Engineer: The target is a putative signal transducing protein from Cytophagales.

Target sequence: MEKVMGNDWKVVYENPNEVRISIVKAVLEDCEIPAVVMNKKDSAYRFGSYQVYVNQQHLIKAIRIIQHELEFE

Starting minibinder: MQRQIARVLAKLLAGQGLTPRQIRKIADHVIRVYRKAPSEEAGIAKVRMFLRDLGRLNGLSPAEADRYTEQVVAILRAN

Folding the sequences together gives this model.
């Protein structure tokens, strides 16, 4: 049963590539940032995609890690 | 140690379009997981789980994923 995300959880990364998603989640969690992966249900745009969510209090740090430490887009 | 691990990770993650710098950052993460664990065996267990999962997601057979994973584990134990 999938938990509904509250307003204080924000998407920090989205990618159809599950390898990249798994790396992002693992690195964020290593930095003590809890991360939740959501799989988009029935995308009308033909792109299966995964989203990584963090709590808003970690938003800036998570974005920094993804963009500057991992250099993932 | 980082370079050795990165060379193995380049094979484990072949085809993902990762730059050498990105692979080195993943190697750094693996080293941190190992060093932060409460024991050597706990760190190795976490590294194994992570790398086997990445290999599987990258389309490697379980045997291939295990082979690269154990190469990384051997490097960690040696340092």
């Amino acid at each position: 049963m999938e938990k509904v995300m509250g307003n204080d959880w924000k998407v920090v990364y989205e990618n159809p590539n599950e390898v990249r998603i798994s790396i992002v989640k693992a690195v964020l969690e290593d930095c003590e940032i809890p991360a939740v992966v959501m799989n988009k249900k029935d995308s009308a745009y033909r792109f299966g995609s995964y989203q990584v969510y963090v709590n808003q209090q970690h938003l800036i740090k998570a974005i920094r890690i993804i963009q500057h430490e991992l250099e993932f887009e | 140690m980082q370079r050795q691990i990165a060379r193995v990770l380049a094979k484990l993650l072949a085809g993902q379009g990762l730059t050498p710098r990105q692979i080195r950052k993943i190697a750094d993460h693996v080293i941190r997981v190992y060093r932060k664990a409460p024991s050597e065996e706990a760190g190795i267990a976490k590294v194994r789980m992570f790398l086997r999962d990445l290999g599987r997601l990258n389309g490697l057979s379980p045997a291939e994923a295990d082979r690269y994973t154990e190469q990384v584990v051997a490097i960690l134990r040696a340092n």

Analyst: Every structure and binding effect discussed here is a computational prediction, not a measurement.

Engineer: Does L18I reduce the binder's affinity for the target?

Analyst: Yes, predicted affinity decreases. Leu18, in a binder loop, rests against the target's Phe72. Isoleucine loses that contact and only grazes target Val19, Arg20 and Ile23, while binder Phe50 comes away from Ile23. Both side chains are hydrophobic and equal in size, so shape is the likely problem: isoleucine branches closer to the backbone. Leucine stays.

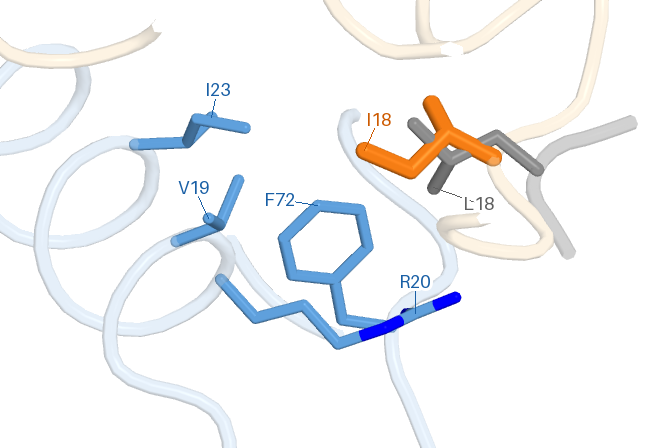
L18I, with the old side chain in gray, the new one in orange, and target Val19, Arg20, Ile23 and Phe72 in blue. These views use one predicted model apiece and draw its polar contacts as dashes; only those that persist from model to model count as bonds in the text.

Engineer: Does Q22Y cost us anything in binding?

Analyst: Yes, a great deal of predicted binding is lost. Gln22, in the binder's second helix, hydrogen-bonds to the backbone of target Glu71 and lies against Phe72. Tyrosine instead settles against target Ile23 and Leu70. Binder Leu18 also loses Phe72, and binder Arg21 loses its packing and salt bridge with Glu71. The bulky ring seems to unsettle the hold on the target's C-terminal end, so we keep glutamine.

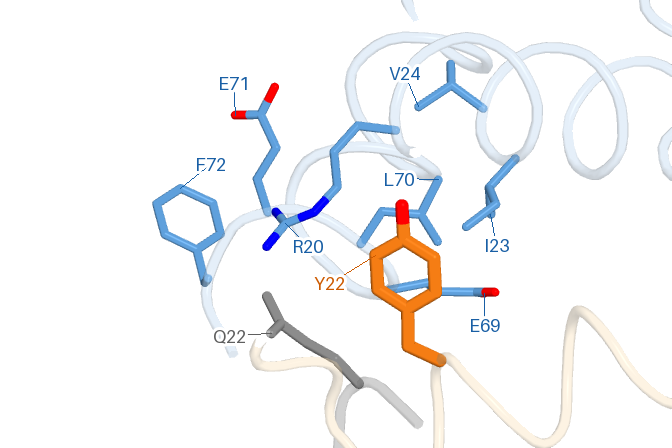
Q22Y, shown with target residues including Ile23, Leu70, Glu71 and Phe72.

Engineer: Is N58F something I'd regret ordering, binding-wise?

Analyst: Probably; predicted binding gets far worse. Asn58, in the binder's third helix, only brushes target Val19. With phenylalanine there, the binder cannot be placed reliably on the target, so there are no new contacts to interpret, and the faint original contact doesn't explain so large a loss. Asparagine stays.

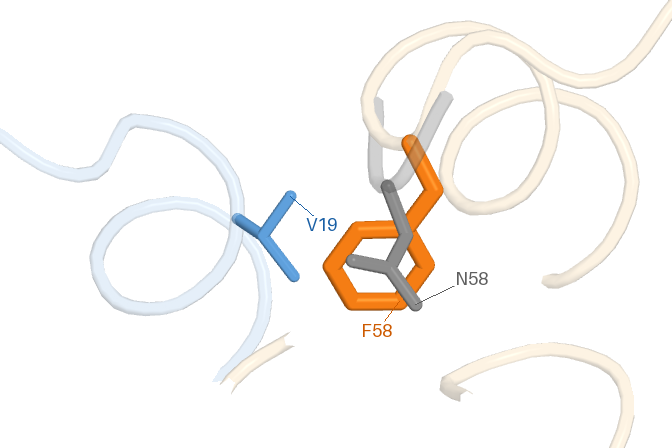
N58F, shown with target Val19.

Engineer: True or false: relative to the best design so far, H29P would favor binding.

Analyst: False; binding is expected to be about the same. His29, in the binder's second helix, sits against target Ala26, Val27 and Asp30, and proline covers the same residues. Elsewhere, gains and losses may cancel: for example, binder Leu13 reaches target Ile23, while binder Gln22 leaves target Phe72. Proline usually strains a helix, though no net penalty shows here. We keep histidine.

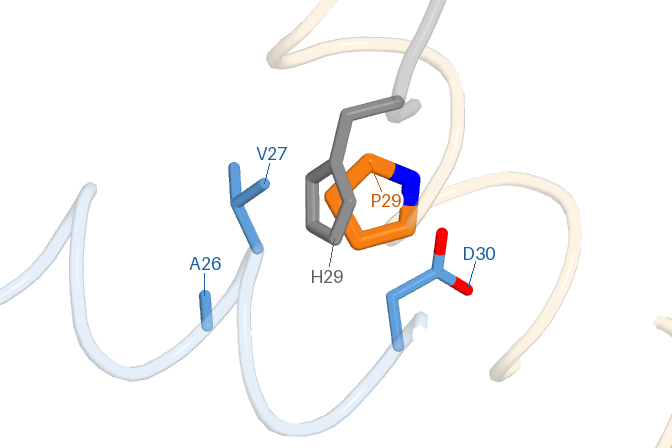
H29P, shown with target Ala26, Val27 and Asp30.

Engineer: Does the L18Q variant show enhanced affinity over the best design so far?

Analyst: No, computed affinity is greatly diminished. Where the binder's loop leucine nestles against target Phe72, glutamine makes only glancing contact with Arg20, Ile23 and Phe72. Binder Phe50 again loses target Ile23. Together with L18I, this suggests that the position needs both the hydrophobicity and the shape of leucine. We continue with the starting design.

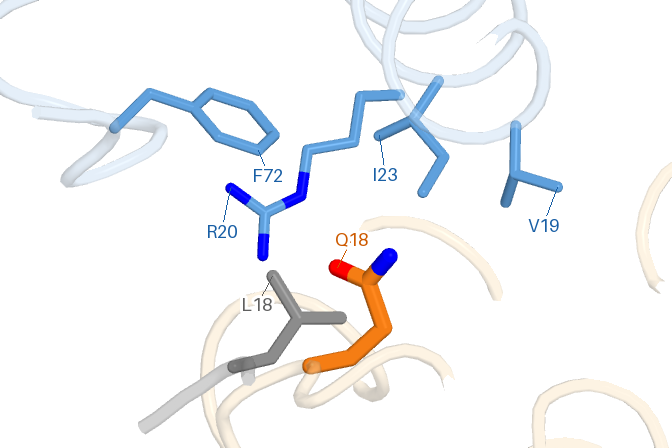
L18Q, shown with target Val19, Arg20, Ile23 and Phe72.

Engineer: Before I put F50M on the order sheet, tell me: does it hurt binding?

Analyst: Yes, modelled binding suffers. Phe50, in the binder's third helix, lies across Ile23 and Ala26 on a target helix. Methionine keeps only a light touch on Ala26. A slim, flexible chain probably covers this nonpolar patch less well than a broad ring, so phenylalanine stays.

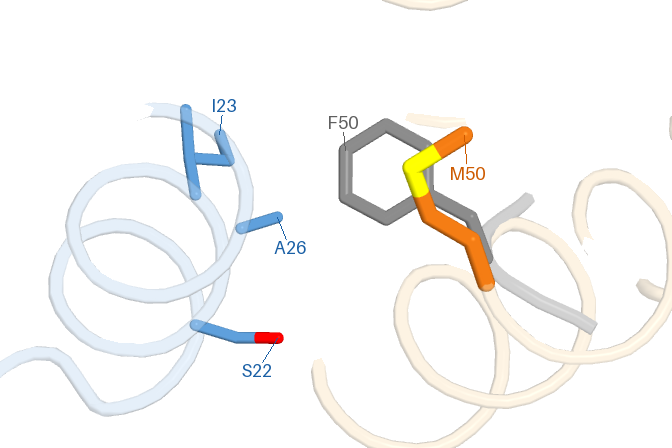
F50M, shown with target Ser22, Ile23 and Ala26.

Engineer: Does G17D reduce affinity for the target?

Analyst: No, predicted affinity increases. This binder loop position only skims target Arg20, whether it holds glycine or aspartate, so there is no salt bridge to credit. The changes lie elsewhere: binder Leu18 gains target Ile23, and binder Arg21 and Gln22 hydrogen-bond to the backbones of target Glu69 and Leu70, respectively. Some contacts go, including that of binder His29 with target Val27. Replacing a flexible glycine may steady the loop, but the contacts don't settle the cause. G17D is carried forward in the best design so far.

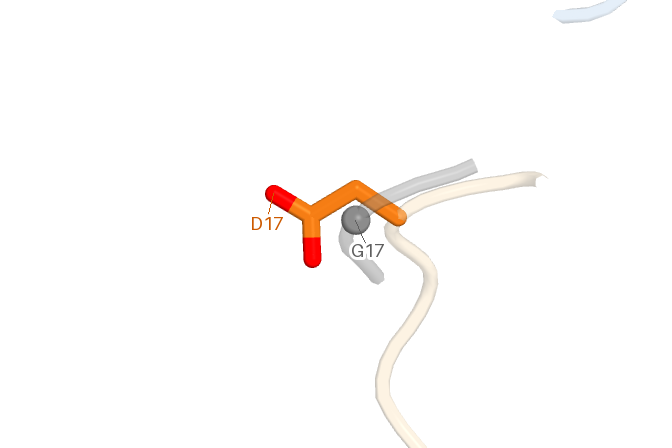
The G17D substitution in close-up.

Engineer: Does adding H29F cost us anything in binding?

Analyst: No, it is predicted to gain binding. In the G17D design, binder His29 lies against target Ala26 and Asp30 and hydrogen-bonds to Asp30. Phenylalanine gives up that bond but spans Ala26, Val27 and Asp30. Its larger, nonpolar ring plausibly suits the alanine and valine better. Binder Lys25 also gains a salt bridge to target Glu71, although the contacts gained in the previous trial disappear. G17D/H29F becomes the best design so far.

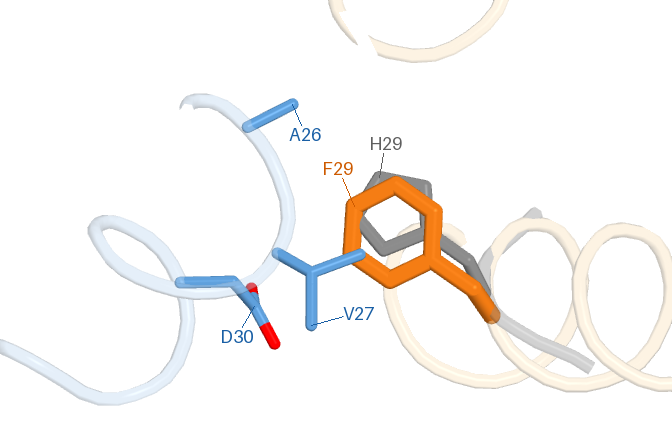
H29F, with the old binder laid onto the new pose beside target Ala26, Val27 and Asp30.

Engineer: Would I regret ordering K25R?

Analyst: Not really; predicted binding is essentially unchanged. Lys25, in the binder's second helix, hydrogen-bonds to the backbone of target His68, lies along Glu69 and Glu71, and forms a salt bridge with Glu71. Arginine loses the hydrogen bond and leans on Glu69 and Leu70, but keeps the bridge. Either positive side chain seems to suit this acidic stretch. We keep lysine.

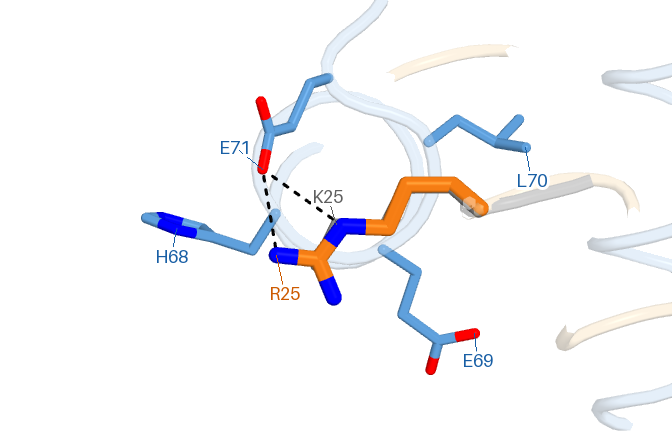
K25R, shown with target His68, Glu69, Leu70 and Glu71.

Engineer: True or false: R21I would favor binding over the best design so far.

Analyst: False; modelled binding is about the same. Arg21, in the binder's second helix, lies against target Glu71 and pairs with its charge, whereas isoleucine hardly reaches it. That salt bridge appears dispensable, perhaps because binder Lys25 also pairs with Glu71. With nothing gained, arginine stays.

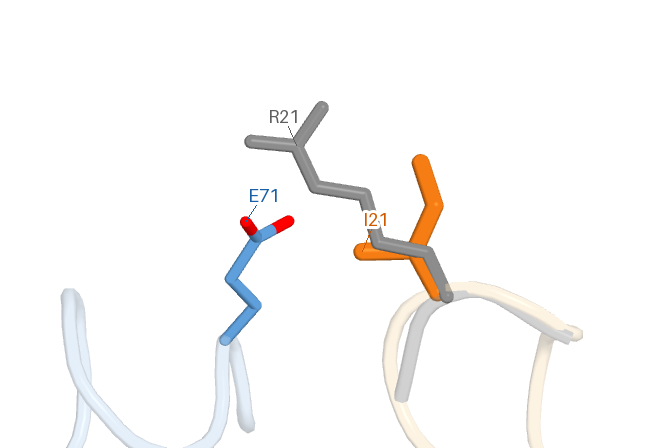
R21I, shown with target Glu71.

Engineer: Does the L54F variant show enhanced affinity?

Analyst: No, computed affinity is comparable. Leu54, in the binder's third helix, contacts target Ile23. Phenylalanine extends that to Ser22 and Ala26, but binder Phe50 loses its own contact with Ile23. The neighboring rings may simply be dividing up the same surface. We keep leucine.

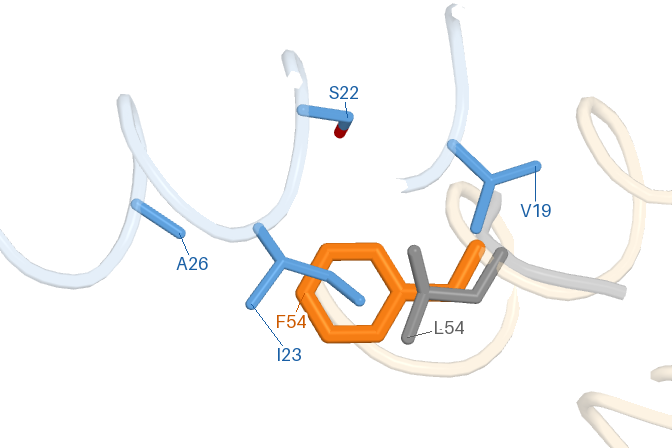
L54F, shown with target Val19, Ser22, Ile23 and Ala26.

Engineer: Before D17V goes on the order sheet, does it hurt binding?

Analyst: No, it is predicted to be essentially neutral. In the best design so far, binder Asp17 hydrogen-bonds to target Arg20 through its own backbone, and valine does likewise. This argues that the negative charge is unnecessary, and fits the idea that the earlier gain comes from replacing glycine in the loop. Aspartate stays.

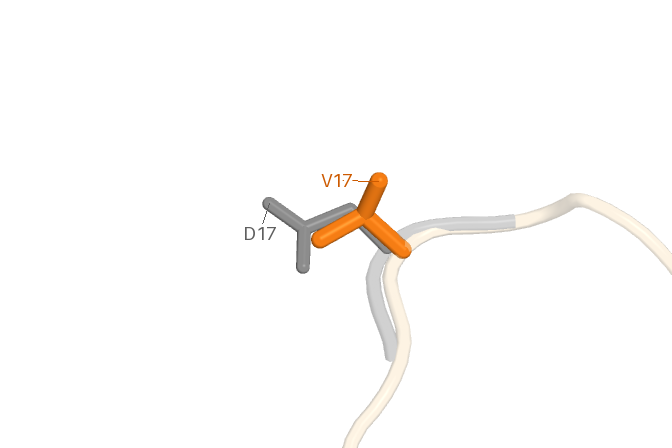
The D17V substitution in close-up.

Engineer: Does D53P reduce the binder's affinity?

Analyst: No, predicted affinity seems steady. Asp53, in the binder's third helix, hydrogen-bonds to target Ser22, while proline makes no lasting contact with the target. That bond probably adds little, as is common when water can satisfy the same groups. Proline brings no advantage, so we keep aspartate.

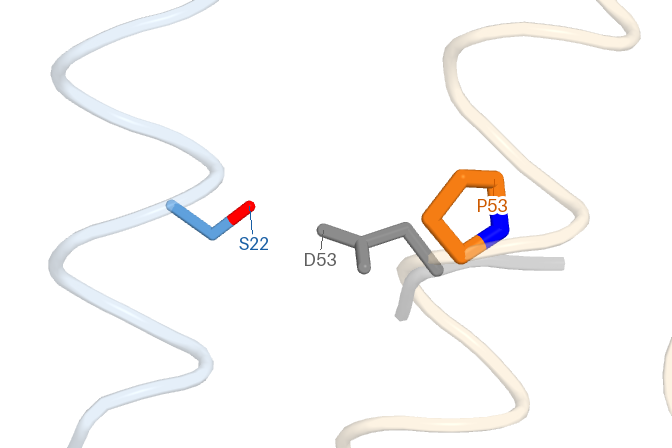
D53P, shown with target Ser22.

Engineer: Does K36Q cost us any binding?

Analyst: No cost; modelled binding holds. Lys36, in the binder's second helix, forms a salt bridge with target Asp30 and a hydrogen bond to its backbone. Neutral glutamine only grazes that residue. Binder Arg32 also pairs with Asp30, which may be why the loss is tolerated. Lysine stays.

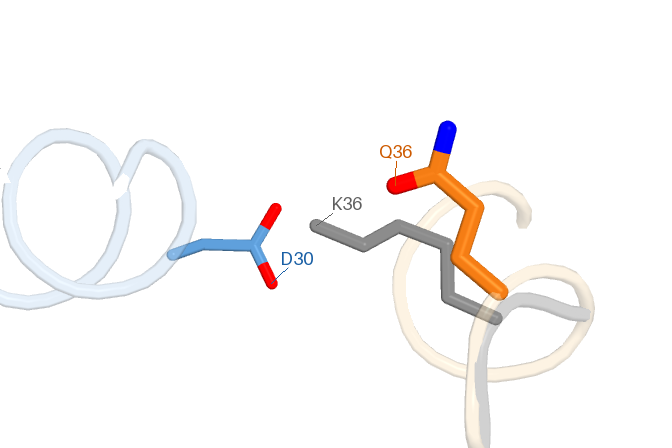
K36Q, shown with target Asp30.

Engineer: Is L57R a substitution I'd regret ordering?

Analyst: Not really; binding is expected to stay about the same. Leu57, in the binder's third helix, rests against target Glu18. Arginine preserves that contact and adds a salt bridge. The attraction may be offset by the cost of pulling water off the charges and fixing a long side chain in place. We keep leucine.

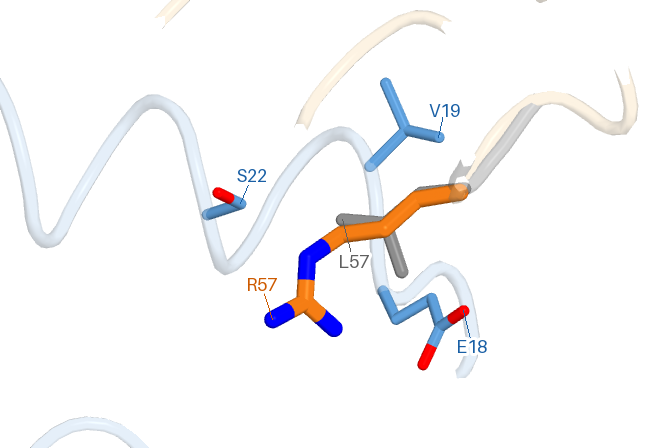
L57R, shown with target Glu18, Val19 and Ser22.

Engineer: True or false: relative to the best design so far, L54M would favor binding.

Analyst: False; predicted binding is essentially unaffected. Methionine keeps binder Leu54's contact with target Ile23 and adds Ser22. As with L54F, touching more residues brings no clear benefit, which suggests that covering Ile23 with a sizeable hydrophobic side chain is enough. Leucine stays.

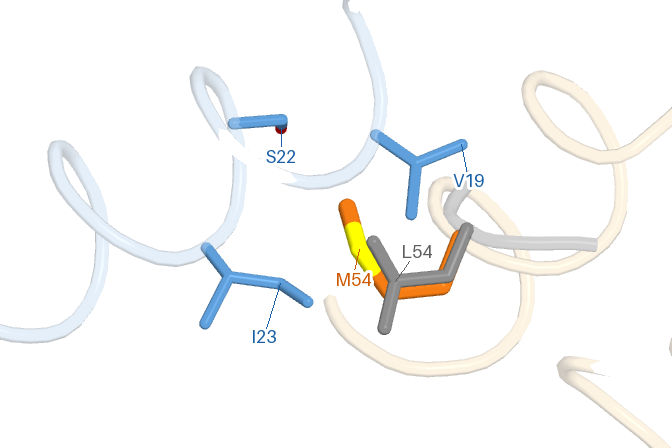
L54M, shown with target Val19, Ser22 and Ile23.

Engineer: Does the F29I variant show enhanced affinity over the best design so far?

Analyst: No, computed affinity is diminished. Isoleucine meets target Ala26, Val27 and Asp30, as binder Phe29 does, so the identity of its partners doesn't explain the drop. Farther along the helix, binder Arg21 and Lys25 lose their packing against target Glu71, and Lys25 loses its salt bridge, though binder Gln22 and Arg32 gain contacts. Since histidine and proline also fall short here, a large nonpolar ring may seat the helix best. We keep phenylalanine.

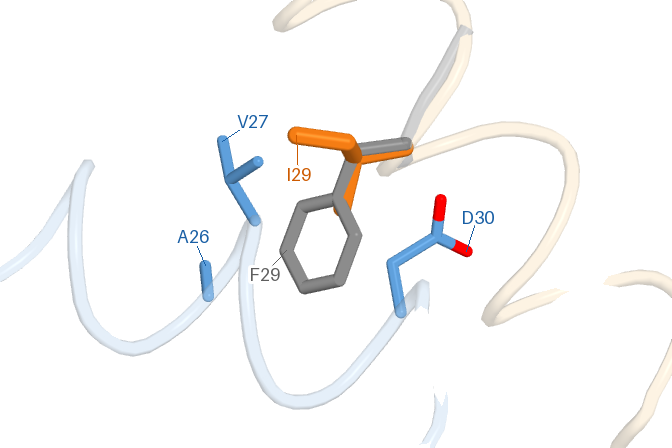
F29I, with the old binder laid onto the new pose beside target Ala26, Val27 and Asp30.

Engineer: Which design comes out best overall?

Analyst: G17D/H29F. It is predicted to bind far better than the starting design, and its interface is modelled with confidence.

Final sequence: MQRQIARVLAKLLAGQDLTPRQIRKIADFVIRVYRKAPSEEAGIAKVRMFLRDLGRLNGLSPAEADRYTEQVVAILRAN

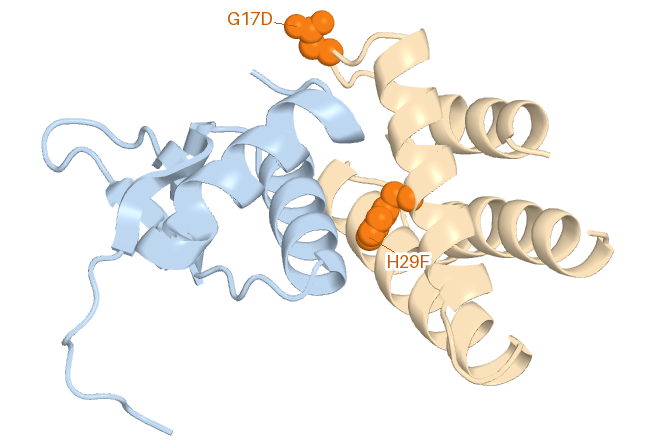
The whole final complex, with the target in pale blue, the binder in pale orange and the G17D/H29F side chains as orange spheres.

Engineer: So what does this target want from a binder?

Analyst: The predictions favor well-fitted nonpolar cover for the target helix bearing Ile23, Ala26 and Val27. On the binder, that means phenylalanine at 29 and 50, and a sizeable hydrophobic residue at 54, where leucine, methionine and phenylalanine do about equally well. Binder Ile26 also meets this patch, and binder Gln16 meets target Asn17 and Val19, but neither is tested by substitution.

At the target's C-terminal end, the predictions favor binder Leu18 against Phe72 and binder Gln22 bonded to the backbone of Glu71. At binder position 17, they prefer aspartate to glycine, with valine serving about as well.

The binder's charged contacts look more forgiving. Removing those at 21, 36 or 53 one at a time, swapping lysine for arginine at 25, or adding a salt bridge at 57 leaves predicted binding about level. The substitutions the predictions disfavor are isoleucine at 18 or 29, methionine at 50 and, most strongly, a polar glutamine at 18 or a bulky aromatic ring at 22 or 58.